The site in this run, on a metallo-beta-lactamase domain-containing protein from a Latescibacteria bacterium, posed a problem of mixed chemistry. Small nonpolar residues and exposed backbone, spread over helices and loops, lay among arginines and acidic side chains. A binder had to cover the nonpolar surface while accommodating charges of both signs.

Target sequence: MKHMWQQLADGLFMMQDSCLVYALRGPSGTVIVNAGTGEAAEGLEEVADGEVTVLLTHHFRDHSDGALRLAARGALIIAPYWDQEYFLDPEQHFRERQIWNSYDNRWDRFSPVRAIPVDEWAMDYESRQIAGLTWTVVPTPGVTNGACSYVVDHGGRRLAFVGEVICGHGRTGRLAPLQYNYNDLQGA

Starting nanobody: QVQLVESGGGLVQAGGSLRLSCAASGFTSRVNFTRWYRQAPGKEREWVAAIYNPYGDTYYADSVKGRFTISRDNAKNTVYLQMNSLKPEDTAVYYCNVDEYYLYEPSEDYWGQGTQVTVSA

This is the structural model for those sequences.
């Protein structure tokens, strides 16, 4: 089924879209990590409880484009501060970048084509409460200069959402998002 | 000062139509979304529809898709919700919600006072 969430653990769900999209239920709401094309908006009631917050790991549109559909439903959008120009005014960004870069438009392939309605910016090494859980922002530049990962303690585990996009070795033009979950039961 | 004024609510028979208006003023920054929500007595508030103001894209809850249309008149700074083929389960107070964007601060949420829609069987 197109909108099926797969449960990975108690309160942790995943769906495949243009990237992997994760949902984590907390005590006071639900966090969605990345947005894909926004298919999560169609099945949101299956996993979401309370307020919904979307965390974006970077600006590439195969991860961020669906944020519009989620925000339309009232979700709060948080994105990396150091990627902000790509979210706020993609038309101006493309115009300015094209002036300075005369070779090709490869960067335009992955950047948003419409402004994403980011509500708050994630700052490097910041910790904050989202959905009743403590989240930490870890800068993980690579896919983009501003890319970040989100770390959270939930249910006695430490989870990390890295949102990587790996260009396949020897697989021309293929992009596959790769996200790692780290379970660390420290005997608490 | 930001003001949101809803109007157009009322009593209508099932199958009928109403048009709600949300007139907005006093915003100093870009408005991202204008949304409609509704709340029936004893129920949680429910999202109905949204328009993304920079591009005019529209979004609808499944329960109203095909029956309701959100639209915008920029000259009047007003967003409309055209409600057709109304059903008794559409009975609720309808609220306008506006999301104002700020570059280096959290965005702000504004709500109207609500307008009652009652659909009789």
């Amino acid at each position: 089924m197109k909108h099926m969430w797969q449960q990975l653990a108690d309160g942790l769900f995943m769906m495949q879209d243009s990237c992997l999209v994760y949902a984590l239920r907390g005590p006071s709401g639900t966090v969605i990590v990345n947005a894909g094309t926004g298919e999560a908006a169609e099945g949101l009631e299956e996993v979401a409880d309370g307020e919904v917050t979307v965390l974006l790991t970077h600006h590439f549109r195969d991860h961020s484009d669906g944020a519009l559909r989620l925000a339309a439903r009232g979700a709060l959008i948080i994105a990396p501060y150091w990627d902000q120009e790509y979210f706020l005014d993609p038309e101006q960004h493309f115009r300015e970048r094209q002036i300075w870069n005369s070779y090709d438009n490869r960067w335009d392939r992955f950047s948003p084509v419409r402004a994403i309605p980011v509500d708050e910016w994630a700052m490097d090494y910041e910790s904050r409460q989202i959905a009743g859980l403590t989240w930490t922002v870890v800068p993980t530049p690579g896919v983009t200069n501003g890319a970040c990962s989100y770390v959270v303690d939930h249910g006695g585990r430490r989870l990390a959402f890295v949102g990587e996009v790996i260009c396949g070795h020897g697989r021309t033009g293929r992009l596959a998002p790769l996200q790692y979950n780290y379970n660390d039961l420290q005997g608490a | 000062q930001v003001q949101l004024v809803e109007s157009g609510g009322g009593l209508v028979q099932a199958g009928g139509s109403l048009r709600l208006s949300c007139a907005a003023s006093g915003f100093t920054s870009r408005v991202n979304f204008t949304r409609w929500y509704r709340q029936a007595p004893g129920k949680e508030r429910e999202w109905v529809a949204a328009i993304y103001n920079p591009y005019g894209d529209t979004y609808y809850a499944d329960s109203v898709k095909g029956r309701f249309t959100i639209s915008r008149d920029n000259a009047k700074n007003t967003v409309y919700l055209q409600m057709n083929s109304l059903k008794p389960e559409d009975t609720a107070v309808y609220y306008c919600n506006v999301d104002e964007y700020y570059l280096y601060e959290p965005s702000e949420d504004y709500w109207g006072q609500g307008t009652q829609v009652t659909v009789s069987a």

Residues are numbered sequentially along each chain, without an antibody numbering scheme. All structures and binding effects were computed, not measured, and may be mistaken. Each trial made one or more swaps in the template, the best nanobody design up to that point.

## Trial 1: Y52S

Y52S, in CDR2, was expected to reduce affinity sharply. The tyrosine had lain against target L68 and P117 and hydrogen-bonded to the backbone of target A115, whereas serine made no lasting contact. Serine still had a hydroxyl, but probably lacked both the reach to use it and the surface to cover those nonpolar residues. The starting design remained the template.

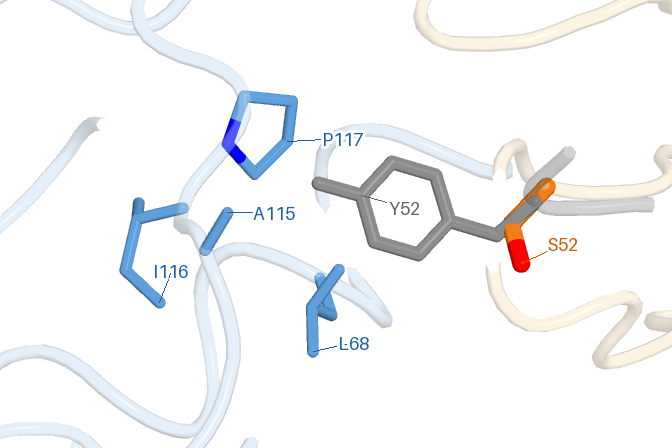
Y52S, with the old side chain in gray, the new one in orange, and target L68, A115, I116 and P117 in blue. In every panel, a dashed line is a polar contact in that particular model; the description keeps to bonds found in a majority of the models.

## Trial 2: Y55H

With Y55H, also in CDR2, the modelled interaction got weaker. Y55 had rested on target R114 and A115 and hydrogen-bonded to the A115 backbone. Histidine touched and hydrogen-bonded to R114 but let go of A115, perhaps because it was too short.

Elsewhere, binder F33 gained target L68, but binder N32 left target P117, binder Y101 left target L88, and binder Y52 lost its bond to A115. The swap was dropped.

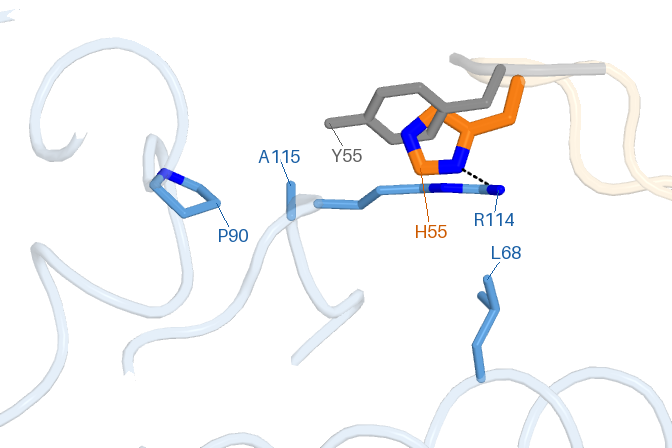
Y55H beside target L68, P90, R114 and A115.

## Trial 3: D57Q/Y59M

The CDR2 pair D57Q/Y59M was predicted to be deleterious. D57 had formed a salt bridge with target R114, which neutral glutamine gave up for contact with target L68. Methionine preserved Y59's contacts with target R69 and A72 and also reached L68.

Binder Y37 and Y104 gained hydrogen bonds to the target, while N32, Y52 and Y101 suffered the same losses as in trial 2. The missing salt bridge was a plausible cause, although neither swap was tested alone. Neither was kept.

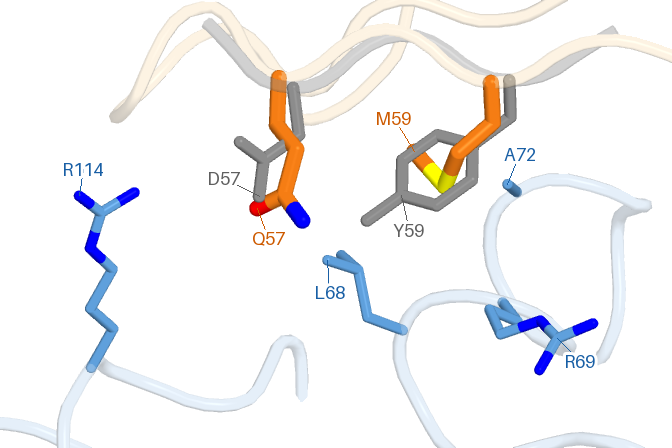
D57Q/Y59M with target L68, R69, A72 and R114.

## Trial 4: Y55K

The modelled interface deteriorated with Y55K. Lysine abandoned the tyrosine's hold on target R114 and A115 and only grazed target E91. Binder N32 again lost target P117, and binder Y52 its bond to the A115 backbone. A flexible, positive side chain was probably a poor substitute for a ring lying against an arginine, and the template stayed as it was.

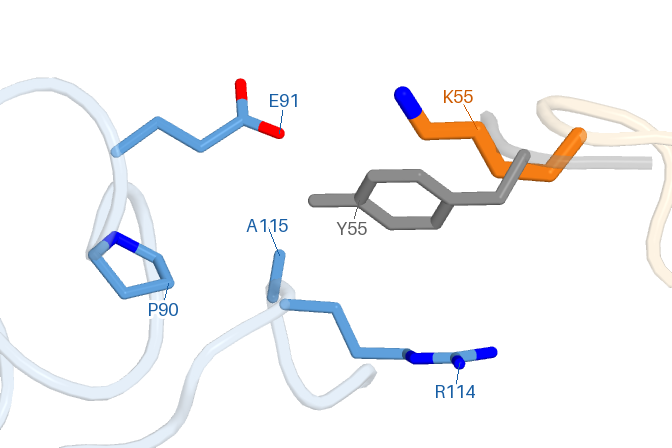
Y55K near target P90, E91, R114 and A115.

## Trial 5: E105R/P106R

E105R/P106R, in CDR3, was expected to enhance affinity. Proline 106 had simply rested on target E120; arginine kept that contact, added a salt bridge to it and reached target L76. Position 105 only brushed target D119, before and after. Binder Y37 also gained a hydrogen bond to the backbone of target R73, while binder Y101 slipped from target L88.

Trading an acid and a proline for arginines presumably suited this acidic stretch of the target, though the share owed to each swap was unknown. Both entered the template.

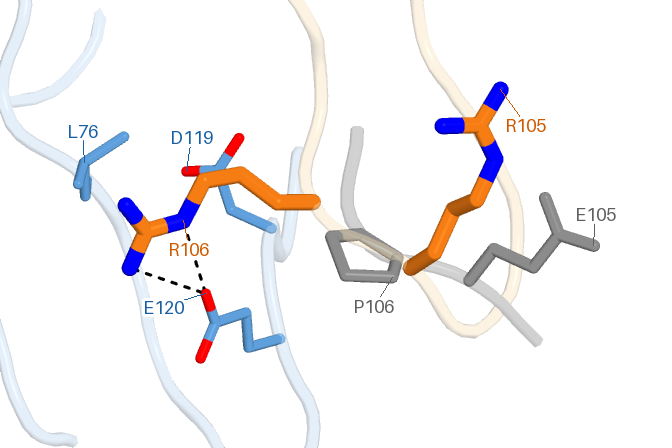
E105R/P106R facing target L76, D119 and E120.

## Trial 6: P54Y/Y102H

Combining P54Y in CDR2 with Y102H in CDR3 weakened the modelled interaction. Neither position held a persistent contact with the target, before or after. Binder L103, next to the new histidine, lost its contact with target L88. That hinted at an indirect effect on loop shape, but the contacts offered no firm explanation. The pair was discarded.

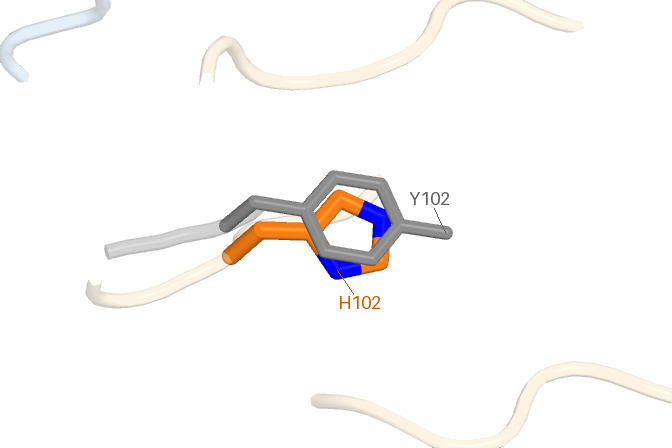
Y102H, with no target residue near enough to be drawn.

## Trial 7: Y101F/R106Y

Y101F/R106Y, both in CDR3, was expected to reduce affinity. Phenylalanine settled against target L88, which Y101 had only skimmed along with target V118. Tyrosine at 106, however, lost the arginine's salt bridge to target E120 and its contact with target L76, retaining just a light touch on D119 and E120. Binder Y37 also lost its bond to target R73.

Removing the positive charge opposite E120 seemed the likelier cost, though this trial could not separate the swaps. The template was unchanged.

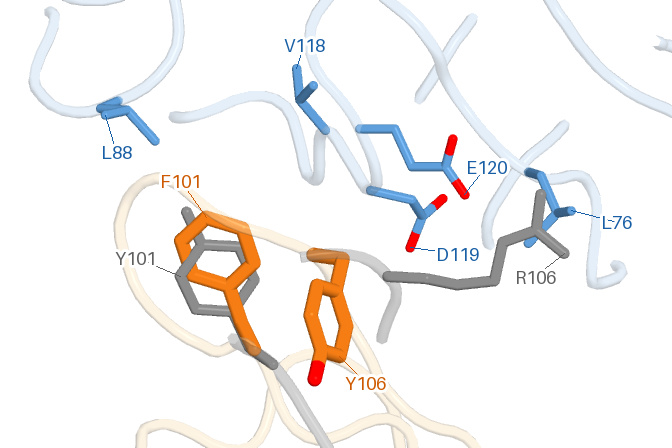
Y101F/R106Y with target L76, L88, V118, D119 and E120.

## Trial 8: Y55L/Y101M

With Y55L in CDR2 and Y101M in CDR3, the modelled interface deteriorated markedly. Leucine still lay against target R114, but lost A115 and had no hydroxyl to offer its backbone. Methionine gave up even the faint contacts of Y101. Binder N32 left target P117, and binder Y37 and Y52 lost their bonds to the target backbone.

The result fitted the earlier swaps at 55, none of which had held A115, but the methionine may have contributed too. Both tyrosines stayed in the template.

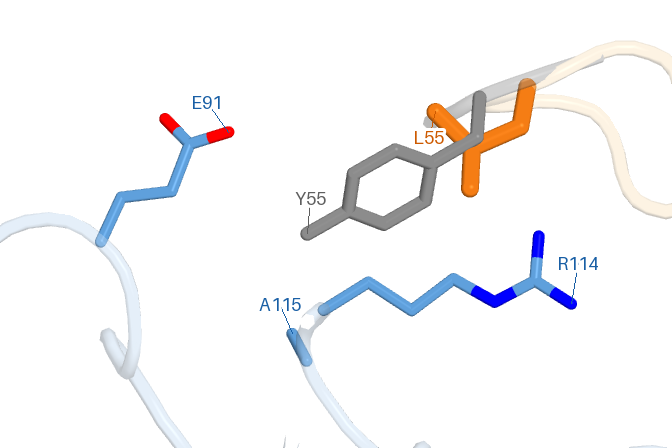
Y55L beside target E91, R114 and A115.

## Trial 9: Y52G/Y55G

The CDR2 double swap Y52G/Y55G was predicted to be strongly deleterious. Between them, the tyrosines had covered target L68, R114, A115 and P117, and each had hydrogen-bonded to the A115 backbone. Neither glycine engaged the target. Stripping away the rings probably left this patch uncovered and may also have loosened the loop. The pair was set aside.

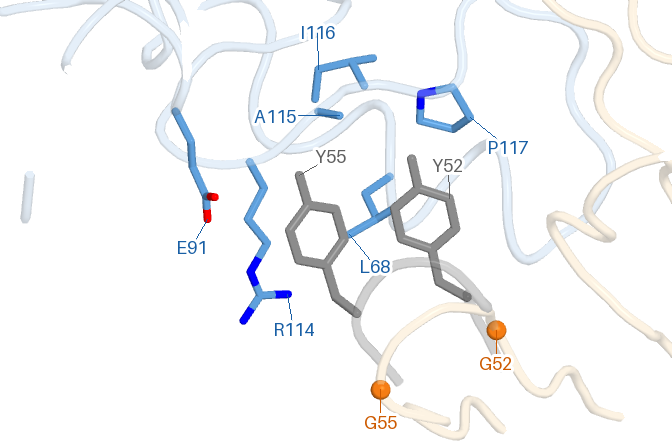
Y52G/Y55G with target L68, E91, R114, A115, I116 and P117.

## Trial 10: P54Y

On its own, the CDR2 swap P54Y was expected to reduce affinity. Neither proline nor tyrosine made a stable contact with the target, so the contacts did not explain the result. Proline restricts the backbone and might have helped shape the loop in this template. The swap was not adopted here, and it showed that the outcome of trial 6 need not have come from Y102H.

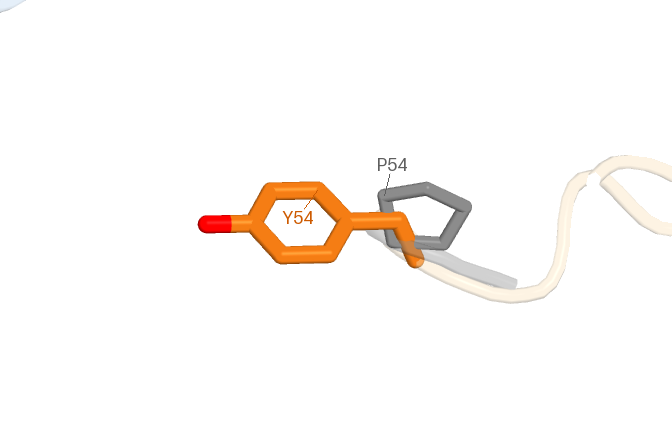
P54Y, with no target residue within drawing range.

## Trial 11: D99K

With D99K, at the base of CDR3, the modelled interaction got stronger. The aspartate had sat near target D119, acid against acid, and lysine turned that unfavorable pairing into a salt bridge. Binder Y101 now lay along target P117, V118 and D119, although binder Y55 eased off target A115 and binder L103 left target L88.

Because this was a single swap, the predicted gain belonged to it, most likely through the charge reversal and the closer seating of Y101. K99 joined the template.

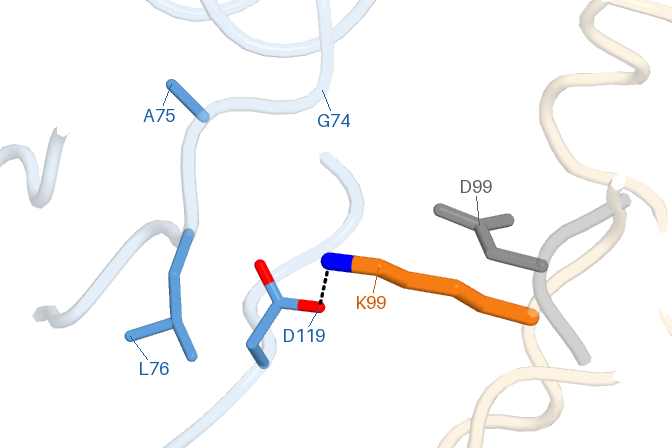
D99K among target G74, A75, L76 and D119.

## Trial 12: F33I/P54Y

F33I in CDR1, together with P54Y in CDR2, was predicted to be beneficial. F33 had spread across target L68, A71, A72 and P117; the smaller isoleucine kept only P117. Y54 just grazed target E91, where proline had made no contact.

Around them, the interface rearranged. Binder V31 gained target L88 and A115, and binder Y52 moved its hydrogen bond from the backbone of target A115 to that of L68. Binder R35 left target G74, and binder D62 no longer sat near the similarly charged target E42.

Less bulk at 33 may have let neighboring residues settle differently. P54Y's earlier result made it tempting to credit isoleucine, but F33I was never tried alone and the template had since acquired K99. Both swaps were carried forward.

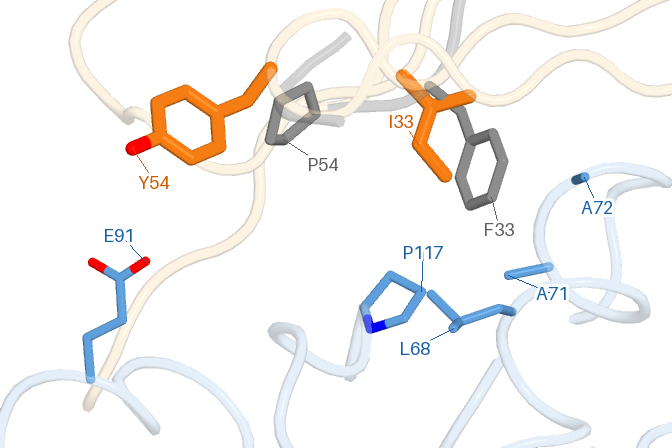
F33I/P54Y with target L68, A71, A72, E91 and P117.

## Trial 13: L103V

L103V, in CDR3, was expected to reduce affinity. In this template, leucine lay across target Q84, E85 and L88 on a helix. Valine held Q84 and L88 but lost E85, while binder I33 picked up target A71. The shorter side chain, branched close to the backbone, probably covered the helix less well. Leucine was retained.

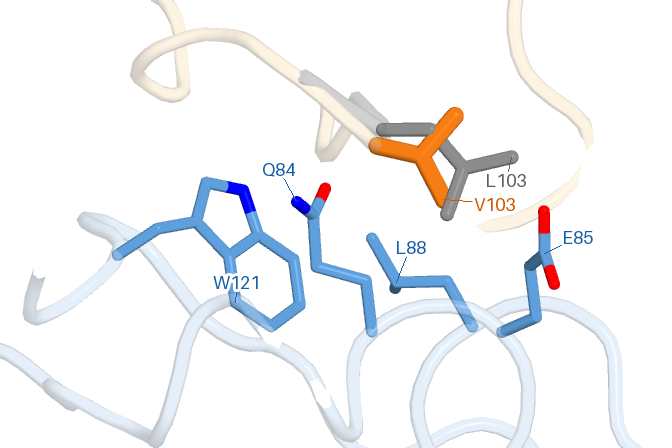
L103V against target Q84, E85, L88 and W121.

## Trial 14: Y101F

The CDR3 swap Y101F was predicted to be neutral. Phenylalanine reproduced the tyrosine's contacts with target P117, V118 and D119, and binder I33 again gained target A71. The ring apparently did the work here, with little need for the hydroxyl. This also supported suspecting R106Y in trial 7, albeit on a different template. Y101 stayed.

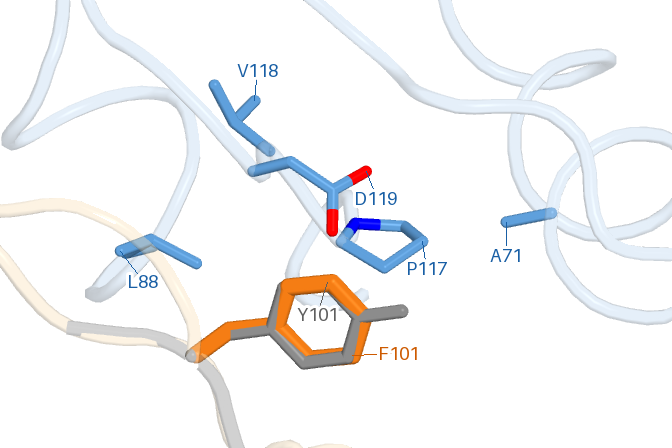
Y101F with target A71, L88, P117, V118 and D119.

## Trial 15: Y52R/Y101T

With Y52R in CDR2 and Y101T in CDR3, the modelled interface deteriorated. Arginine still touched target L68 and hydrogen-bonded to the A115 backbone instead of that of L68, but it lost P117 and brought a positive charge near target R114. Threonine kept only target D119, releasing P117 and V118.

The nanobody also moved on the target. Binder V31 lost target L88 and A115, and binder R35 its bond to target A72, while binder I33, R35 and K99 picked up target A71, G74 and L76, respectively. Charge repulsion and the loss of both rings from P117 were plausible causes that could not be separated. Neither swap was kept.

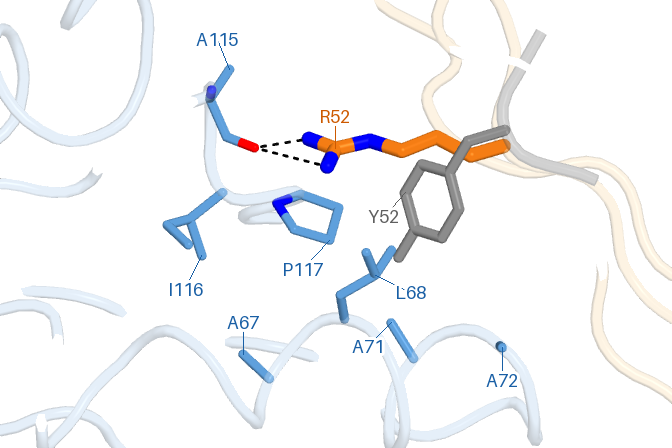
Y52R with target A67, L68, A71, A72, A115, I116 and P117.

## What this target wants from a binder

The best design came from trial 12 and carried F33I/P54Y/D99K/E105R/P106R. It was predicted to bind far better than the starting nanobody, with a confidently modelled interface.

Final nanobody: QVQLVESGGGLVQAGGSLRLSCAASGFTSRVNITRWYRQAPGKEREWVAAIYNYYGDTYYADSVKGRFTISRDNAKNTVYLQMNSLKPEDTAVYYCNVKEYYLYRRSEDYWGQGTQVTVSA

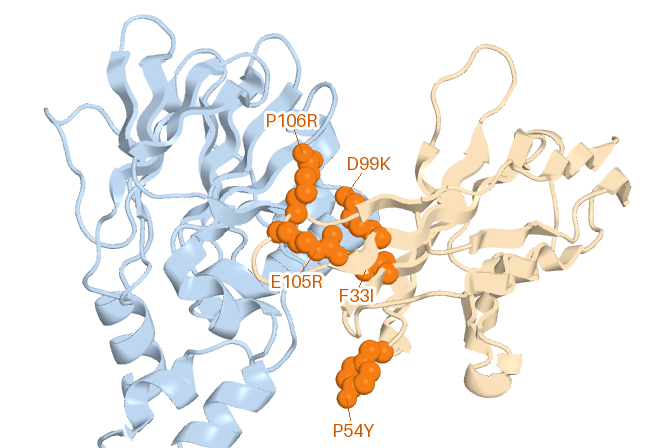
The final complex, with the target in pale blue, the binder in pale orange and side chains that differ from the start as orange spheres.

The predictions favored tyrosines at binder positions 52 and 55, combining broad contact around target L68, R114, A115 and P117 with hydrogen bonds to the target backbone. They also favored complementary charges: binder K99 opposite target D119, R106 opposite E120 and D57 opposite R114, although only position 99 was tested in isolation.

In CDR3, either tyrosine or phenylalanine suited position 101 along target P117 to D119, and leucine was preferred to valine at 103. Binder I33, Y54 and R105 were favored only as members of pairs. Binder R35 and W47, which bonded to the target backbone around A72, and S107, which bonded to target D119, also carried the modelled interface but were never varied.

The predictions argued against shrinking or replacing the CDR2 tyrosines at 52 and 55, placing an acid beside target D119 and, more tentatively, putting positive charge near target R114 or giving up the salt bridges.